Q: A glutamate on a helix of the bacterial regulatory protein PhoP sits against a heavy-chain loop of this antibody Fv. What surrounds it?

Target: MTMSIETNGKKKILVIEDDRDMNDLVCAVLSEAGYTTFSADSGETGIAIAEKDRPDLILLDVMLPKMDGIEVCRSLSSVESTKGIPVIMVTIKRELSTKLASYIAGARRYITKPFGIEELLEEVKRTLRQTHITRTLDIDVLDPRD

Starting design: VH: QVQLKESGPGLVAPSQSLSITCTVSGFSLTTHYVNWVRQPPGKGLEWLGMILNMGLTLYNSALKSRLSISKDNSKSQVFLKMNSLHTDDTARYYCARLKLDSMDYWGQGTTLTVSS VL: DIQMTQSPASLSASVGETVTITCRASGNIGSSLAWYQQKQGKSPQLLVYYADNLADGVPSRFSGSGSGTQYSLKINSLQPEDFGSYYCQHRSISHATFGGGTKLEIK

Predicted starting complex, target first:
Amino acid sequence: MTMSIETNGKKKILVIEDDRDMNDLVCAVLSEAGYTTFSADSGETGIAIAEKDRPDLILLDVMLPKMDGIEVCRSLSSVESTKGIPVIMVTIKRELSTKLASYIAGARRYITKPFGIEELLEEVKRTLRQTHITRTLDIDVLDPRD
Amino acid sequence: QVQLKESGPGLVAPSQSLSITCTVSGFSLTTHYVNWVRQPPGKGLEWLGMILNMGLTLYNSALKSRLSISKDNSKSQVFLKMNSLHTDDTARYYCARLKLDSMDYWGQGTTLTVSS
Amino acid sequence: DIQMTQSPASLSASVGETVTITCRASGNIGSSLAWYQQKQGKSPQLLVYYADNLADGVPSRFSGSGSGTQYSLKINSLQPEDFGSYYCQHRSISHATFGGGTKLEIK
């Protein structure tokens, strides 16, 4: 019954979203697809859960109270235990700033609201697969750091 | 071959309850989601709700208090129940499969008339 | 909830003409929009998904376009079998909303 390939039941996804109803719904949809979910309603709580529970992917709302999503990404990148975890940023399409756009490398690191159920699930699946391959190749072949 | 077929009572009195069954074939209810949509005579389409592969249900917020969607995976059946019927609930009721966040296959629909 | 306003409500055109039906959303819906055709007495059939992708088996004279809040379905070289009603539909993670429909009559 269980496939030899990693299944959705083994992947852990952290959802950082301050809107409780949206957070609960996104987690329910991900659980329906067989992922293990963690939820946080703030950037601070989200970082703590990411350090403790080591999710395989983080869905991060850019518009959080107190600590914006870019600050959360920077904090996650500065800690050895979390710096390798792929982050999908959730944003409103027409509000991408130059700052946010330059921080998000590649189009597959974000989802715009509103999104469909299968749109969410496909982006999660793509990111989990692509981040593994991209991290290996990009480190080896990319230009030197600034 | 993907097929969906609705069956229901045809005629129901006001204040009673509706139960419609959607029987599917050519796909599994454990891998695909099913929507319910209705269409009053001469009017447009109205989404009622959907059920996901593990049983999570989503409902049209205006109708949520009267709707219940369930399924039986082993029988390949999805059920729509609606309570406290009004004559305004007279419509053709469809089930439709979700794919790519769209409804790619529809049943033929079944007509419900709510009348004294 | 997002509301979908479809126009025109009805349209008459001759075979061979090109027609465009529009759908306006009350807020940004990105590419999360589908188009359906419903012939008289029949079930709806999917024409376009994710705003501009043609569903399997749909003739190439149909095309979808748009982004943000404004979307269009274009039918080139109208055929007699294109008579019927057309609906746009938006879906978010929590709900789906149909436009009011456009009745296309062939003259």
């Amino acid at each position: 019954m269980t496939m030899s390939i990693e299944t959705n039941g083994k992947k852990k996804i952290l959802v950082i979203e301050d809107d409780r109803d949206m957070n609960d719904l996104v987690c329910a949809v991900l659980s329906e697809a067989g992922y293990t979910t963690f939820s946080a309603d703030s950037g601070e709580t989200g970082i703590a859960i990411a350090e403790k529970d080591r999710p395989d992917l983080i869905l991060l709302d850019v518009m959080l109270p107190k600590m914006d999503g870019i600050e959360v990404c920077r904090s996650l990148s500065s800690v050895e235990s979390t710096k390798g975890i792929p982050v999908i940023m959730v944003t409103i399409k027409r509000e991408l700033s130059t700052k946010l756009a330059s921080y998000i490398a590649g189009a597959r690191r974000y989802i715009t609201k509103p999104f469909g159920i299968e749109e969410l699930l496909e982006e999660v699946k793509r990111t989990l697969r692509q981040t593994h391959i991209t991290r290996t190749l990009d480190i080896d072949v990319l230009d030197p750091r600034d | 071959q993907v097929q969906l077929k609705e069956s229901g009572p045809g005629l129901v009195a006001p204040s009673q309850s509706l139960s419609i069954t959607c029987t599917v074939s050519g796909f599994s209810l454990t891998t695909h989601y099913v929507n319910w949509v209705r269409q009053p005579p001469g009017k447009g389409l109205e989404w009622l709700g959907m059920i996901l592969n593990m049983g999570l249900t989503l409902y049209n917020s205006a109708l949520k208090s009267r709707l219940s969607i369930s399924k039986d995976n082993s029988k390949s059946q999805v059920f729509l129940k609606m309570n406290s019927l009004h004559t305004d609930d007279t419509a053709r009721y469809y089930c439709a499969r979700l794919k790519l966040d769209s409804m790619d296959y529809w049943g033929q629909g079944t007509t419900l008339t709510v009348s004294s | 909830d997002i509301q979908m306003t479809q126009s025109p409500a009805s349209l008459s055109a001759s075979v061979g003409e090109t027609v465009t039906i529009t759908c306006r959303a009350s807020g940004n819906i990105g590419s999360s929009l589908a188009w359906y055709q419903q012939k008289q007495g029949k079930s709806p059939q999917l024409l376009v998904y994710y705003a501009d992708n043609l569903a399997d088996g749909v003739p190439s004279r149909f095309s979808g376009s748009g982004s943000g809040t404004q979307y269009s379905l274009k039918i080139n070289s109208l055929q007699p079998e294109d008579f019927g009603s057309y609906y746009c539909q938006h879906r978010s993670i929590s709900h789906a909303t149909f436009g009011g429909g456009t009745k296309l009559e062939i003259k």

A: That glutamate is E32, met by VH L52, M54 and L56 in CDR-H2. Nearby, VL I93 rests among M22, L25, V26, V29, F115 and I117, while VH D101 hydrogen-bonds to the backbone of I117, E118 and E119. Numbering is sequential along each chain, and residues not marked VH or VL are the target's. Structures and binding outcomes here all come from computation, not measurement. Each step is compared with the parent, the best design so far.

Q: What does VH N53->V, in CDR-H2, do?

A: Predicted affinity increases greatly, and this becomes the parent. Both asparagine and valine only graze E32, so the contacts leave the gain unexplained.

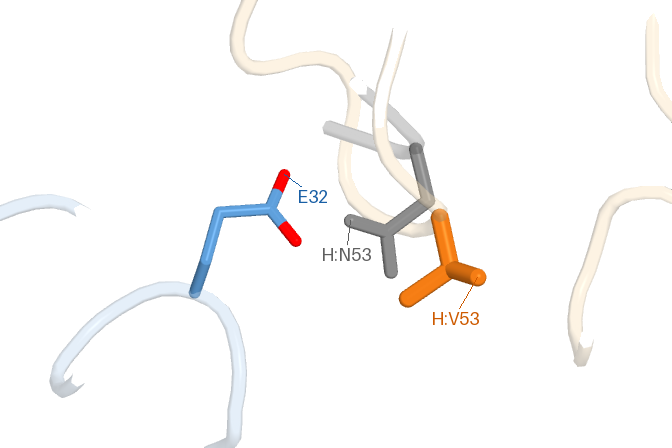
VH N53->V beside E32, with the old side chain gray, the new one orange and target residues blue. In every panel, a dashed line is a polar contact in that particular model; the text follows the consensus of the predictions, so the two can differ.

Q: And VH K99->E, VH D101->L and VL I93->P together?

A: Predicted affinity falls sharply, with no reliable pose. Leucine cannot make the side-chain hydrogen bonds of VH D101, and glutamate adds negative charge near E118. Proline lacks the backbone NH that VL I93 may use in pairing with F115. Any of these could be responsible.

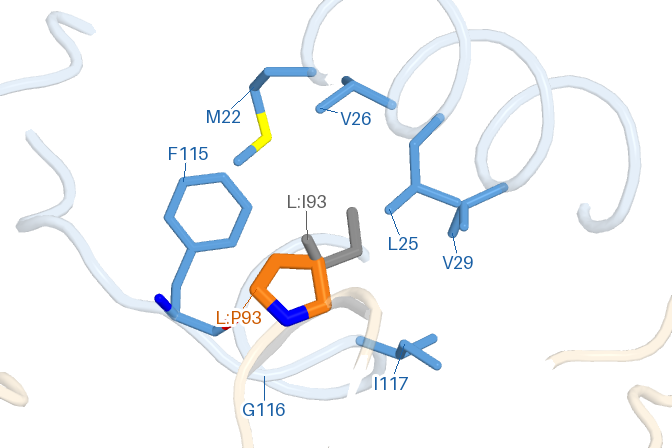
VL I93->P overlaid on the parent's pose, near L25, V29 and F115.

Q: What about VL I29->G, S92->E and I93->H?

A: The modelled interface deteriorates badly, leaving no convincing placement. Glycine gives up the side chain that lay against P114, glutamate puts a charge by the P114–G116 loop, and histidine brings polarity into a hydrophobic patch. Their effects cannot be separated.

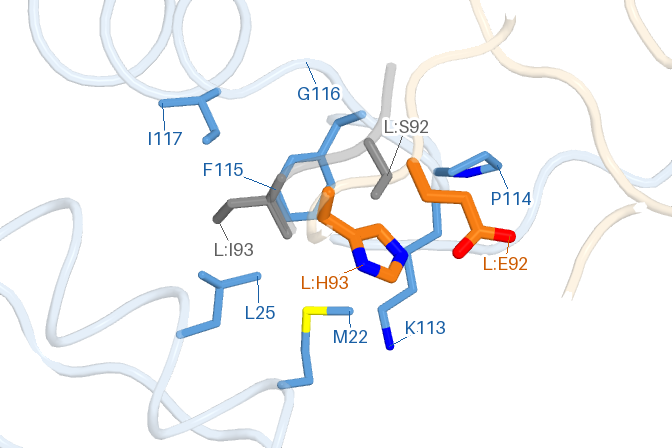
VL I93->H and S92->E near L25, P114 and F115.

Q: How do VH Y33->G, VH L52->V and VL S32->D fare?

A: Predicted affinity is far lower, and the antibody docks differently. VH Y33 and L52 lay against I117 and E32; their smaller replacements sit by E71 and R74. VL D32 forms a salt bridge with the target's K99, but the new contacts apparently do not replace the old.

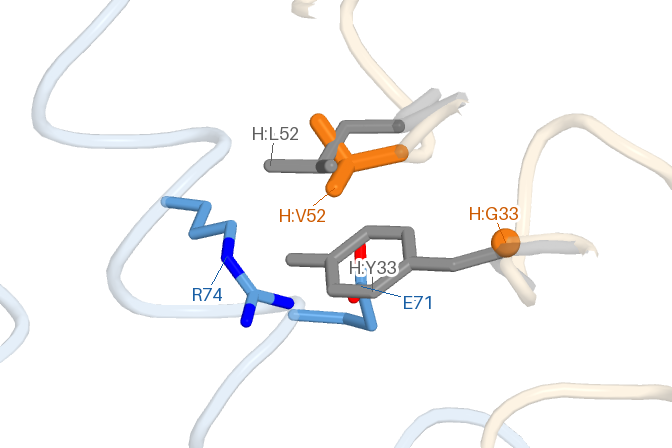
VH L52->V and Y33->G with E71 and R74, the parent superimposed.

Q: Take VH V53->A, VH M54->R and VL R91->Q.

A: Predicted affinity decreases. The pose shifts, and although VH A53 now packs against E32, VH R54 loses the methionine's packing and backbone hydrogen bond there. VH G55 loses its bond too, and VL Q91 merely brushes G116. A weaker hold on E32 may contribute, but no swap is isolated.

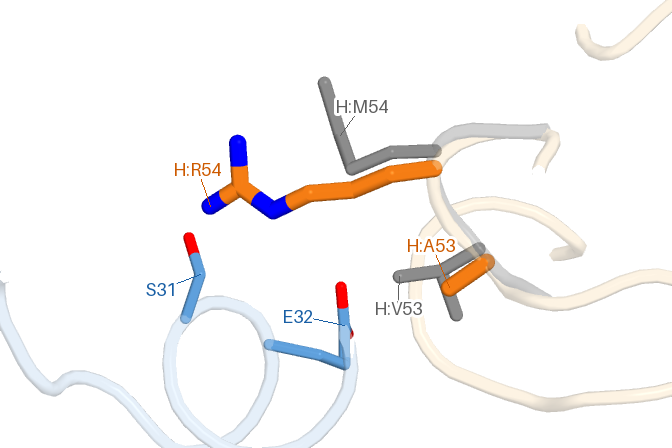
VH M54->R and V53->A beside S31 and E32, the parent superimposed.

Q: What follows from VH G55->L, VL G30->L and VL S32->Q?

A: A large drop in predicted affinity, and no dependable pose. VH G55 bonded to E32 through its backbone, and both VL residues lay lightly against P114. All three swaps add bulk, and two remove glycines, so crowding or altered loop shapes are plausible causes.

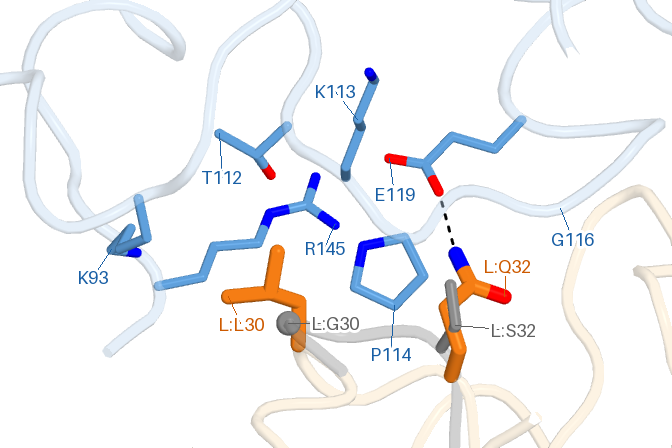
VL G30->L and S32->Q near K113, P114 and E119.

Q: And VL S94->Q alone, in CDR-L3?

A: Predicted affinity is essentially unchanged, so the parent stays. Glutamine packs against L25, which serine scarcely reached, but the added contact brings no clear benefit.

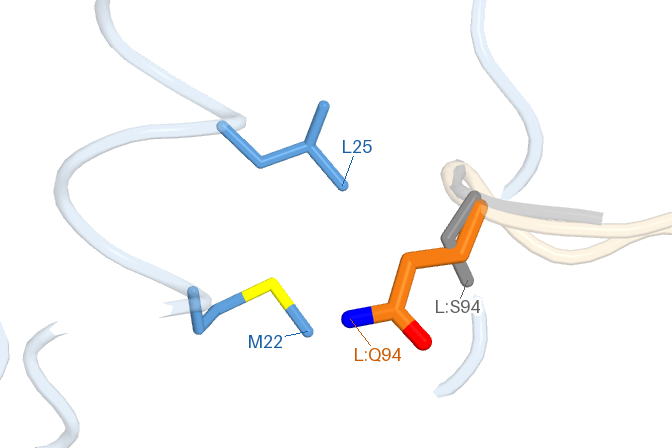
VL S94->Q beside M22 and L25.

Q: What about VL Y50->N, in CDR-L2?

A: The modelled interface holds about level, and the swap is not kept. Tyrosine skimmed E118 and E119, while asparagine makes no lasting contact. The ring seems to contribute little in this parent.

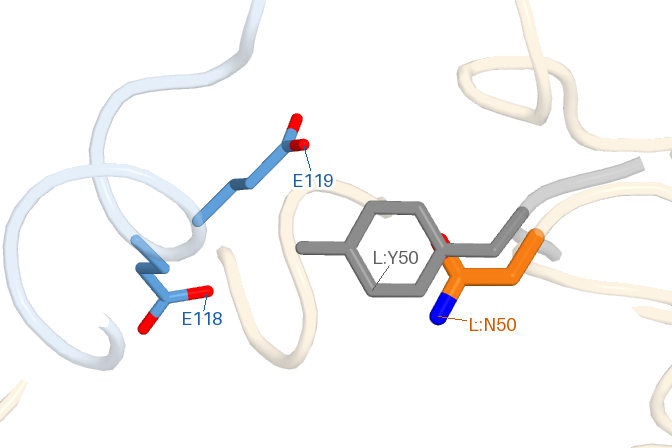
VL Y50->N near E118 and E119.

Q: How does VH L52->Y, in CDR-H2, turn out?

A: Predicted affinity is lower. Tyrosine reaches L25 and V29 as well as leucine's partner E32, but the pose shifts. VH Y33 gains a hydrogen bond to E32, while VH G55 loses one and VH M50 leaves I117. Accommodating the ring may cost more than it returns.

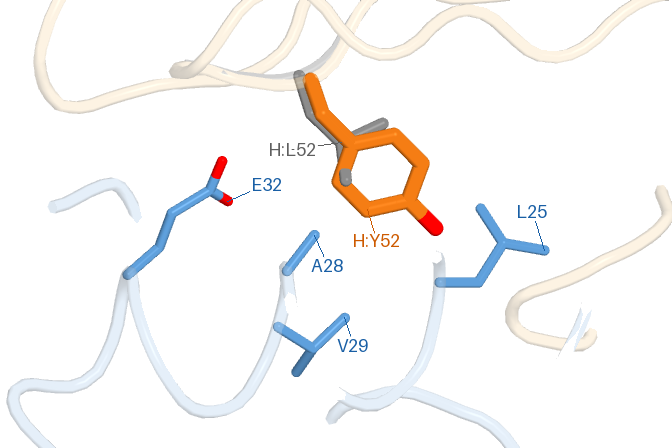
VH L52->Y among L25, V29 and E32, the parent superimposed.

Q: Next, VH V53->Y, VH M54->H and VL G30->M?

A: Predicted affinity decreases steeply, and no pose is trustworthy. Two rings enter the loop beside E32, one replacing the methionine that packed there, and a long side chain replaces glycine near P114. Crowding is possible at either place.

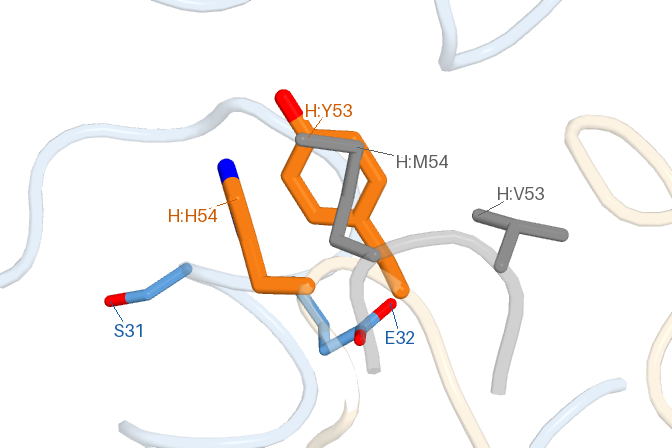
VH V53->Y and M54->H overlaid on the parent's pose, near S31 and E32.

Q: And VH M50->F, VH L100->P and VL Y50->L?

A: The modelled interface deteriorates severely, without a settled pose. Phenylalanine is more rigid than the methionine against I117, and proline could disrupt the backbone hydrogen bond from VH L100 to E118. VL Y50 already proved replaceable by asparagine, which casts suspicion on the VH swaps without settling the matter.

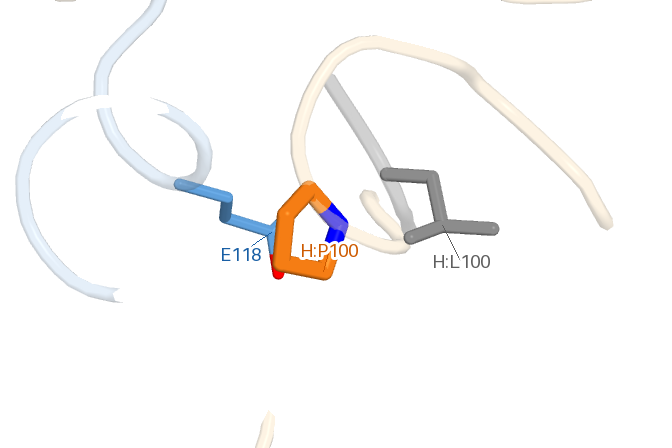
VH L100->P overlaid on the parent's pose, beside E118.

Q: What does VH L52->R do?

A: Predicted affinity is much lower, and the model finds no credible pose. Leucine packed against E32, and arginine might seem a natural partner for that acid. But the position also lies near the nonpolar L25 and V29. Together with the tyrosine result, this suggests a space poorly suited to larger, more polar side chains.

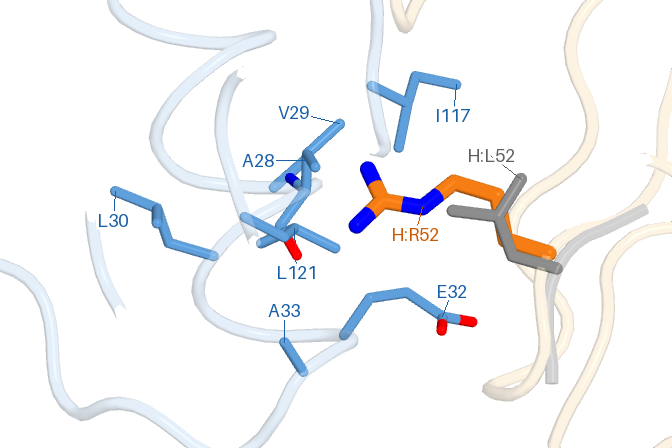
VH L52->R overlaid on the parent's pose, near A28, V29 and E32.

Q: What about VL I93->F, in CDR-L3?

A: Predicted affinity decreases markedly. Phenylalanine keeps isoleucine's contacts, including the backbone bond with F115, and adds G116, I117 and L120, while VH M50 loses touch with I117. The contacts hardly explain so large a loss, though the ring may overfill the pocket.

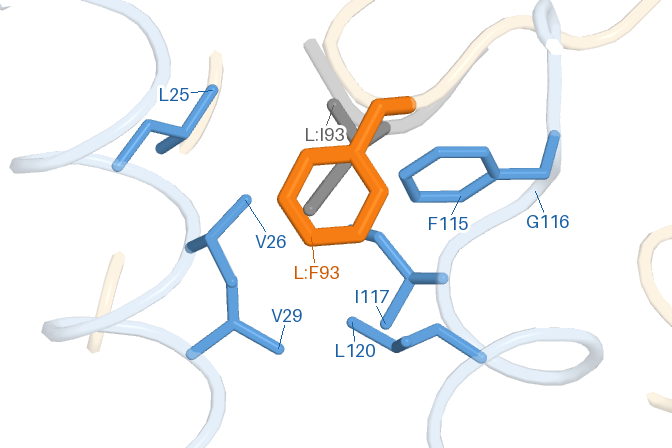
VL I93->F among L25, V29, F115 and L120.

Q: How about VH V53->R, VH L58->I and VL S32->N?

A: The modelled interface improves, and all three swaps pass into the new parent. Where valine only grazed E32, VH R53 packs against it and forms hydrogen bonds, including one to its backbone. VH I58 settles against L25, while VL N32 just skims G116. As the pose shifts, VH Y33 bonds to E32 and VH L52 reaches L25, although the VH G55 bond is lost. A fuller grip on this helix may explain the gain, but no single swap can take the credit.

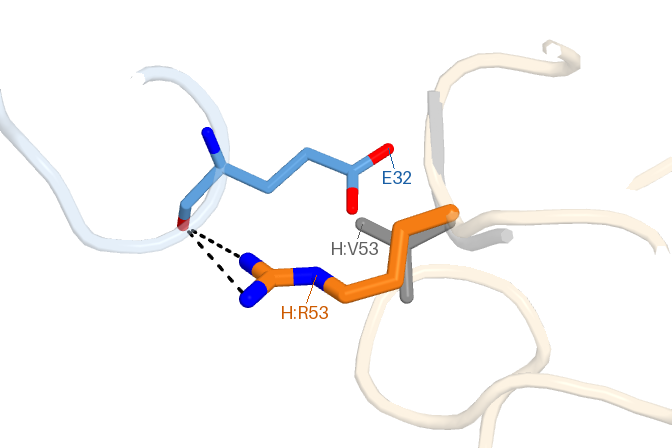
VH V53->R beside E32, the previous parent superimposed.

Q: And VH D101->S, in CDR-H3?

A: Predicted affinity drops heavily, with no reliable pose. Aspartate hydrogen-bonded to the backbone of I117 and E118 at the start of a helix, where exposed NH groups welcome a carboxylate despite the neighbouring acids. Serine, shorter and uncharged, probably cannot cap the helix as well.

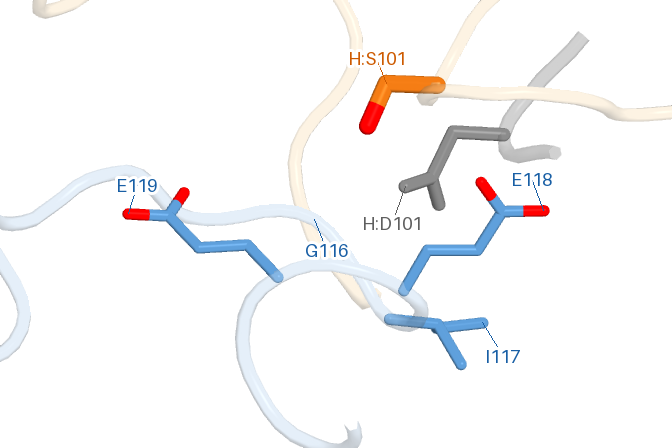
VH D101->S near G116, I117, E118 and E119.

Q: What happens with VL I93->N?

A: Predicted affinity is far lower, and no convincing pose remains. Asparagine is close to isoleucine in size but offers a polar amide to M22, L25, V26, V29, F115 and I117. With the phenylalanine result, this suggests the pocket selects for both hydrophobicity and shape.

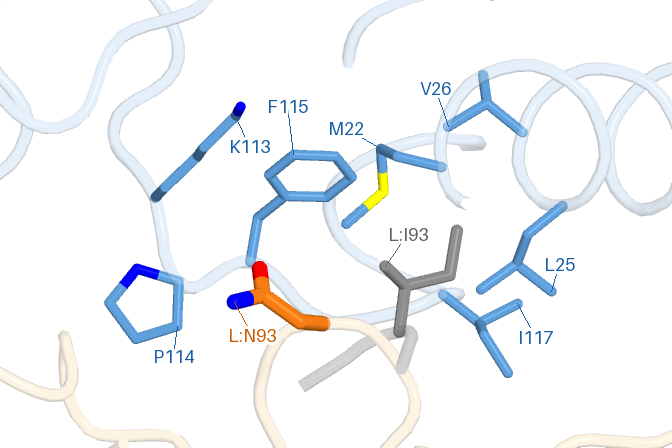
VL I93->N overlaid on the parent's pose, near M22, L25, V26 and F115.

Q: Which design comes out best overall?

A: The one carrying VH N53->R, VH L58->I and VL S32->N. Its predicted affinity is far higher than the starting design's, and its interface is modelled with confidence.

Final design: VH: QVQLKESGPGLVAPSQSLSITCTVSGFSLTTHYVNWVRQPPGKGLEWLGMILRMGLTIYNSALKSRLSISKDNSKSQVFLKMNSLHTDDTARYYCARLKLDSMDYWGQGTTLTVSS VL: DIQMTQSPASLSASVGETVTITCRASGNIGSNLAWYQQKQGKSPQLLVYYADNLADGVPSRFSGSGSGTQYSLKINSLQPEDFGSYYCQHRSISHATFGGGTKLEIK

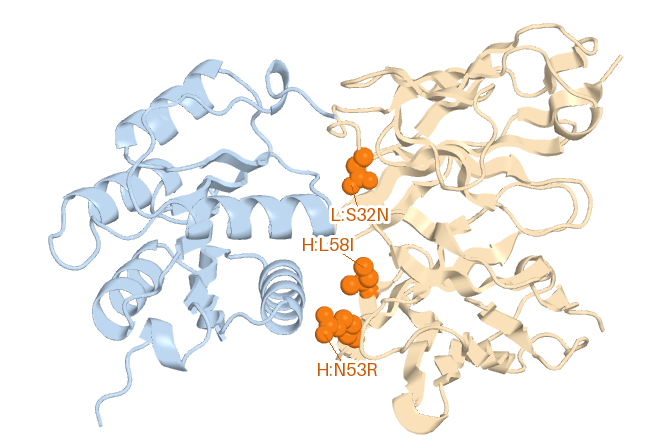
The final complex, with the target pale blue, the binder pale orange and side chains changed from the start as orange spheres.

Q: So what does this target want from a binder?

A: The predictions favor three anchors. The hydrophobic pocket takes a branched aliphatic side chain, VL I93, whose backbone pairs with F115. The helix start at I117 and E118 takes a carboxylate, VH D101. Around E32, the best design supplies hydrogen bonds from VH Y33, R53 and M54, with nonpolar VH L52, L56 and I58 covering L25. Arginine's apparent value depends on placement, since it belongs to an improved combination at VH 53 but sharply lowers predicted affinity at VH 52.

The predictions argue against aromatic or polar replacements for VL I93, larger residues at VH 52, and giving up the aspartate at VH 101. Prolines in the contact loops and replacements for loop glycines are also suspect, though they appear only in combinations. VL 50 and VL 94 tolerate the swaps tried, and extra contacts alone do not ensure higher predicted affinity.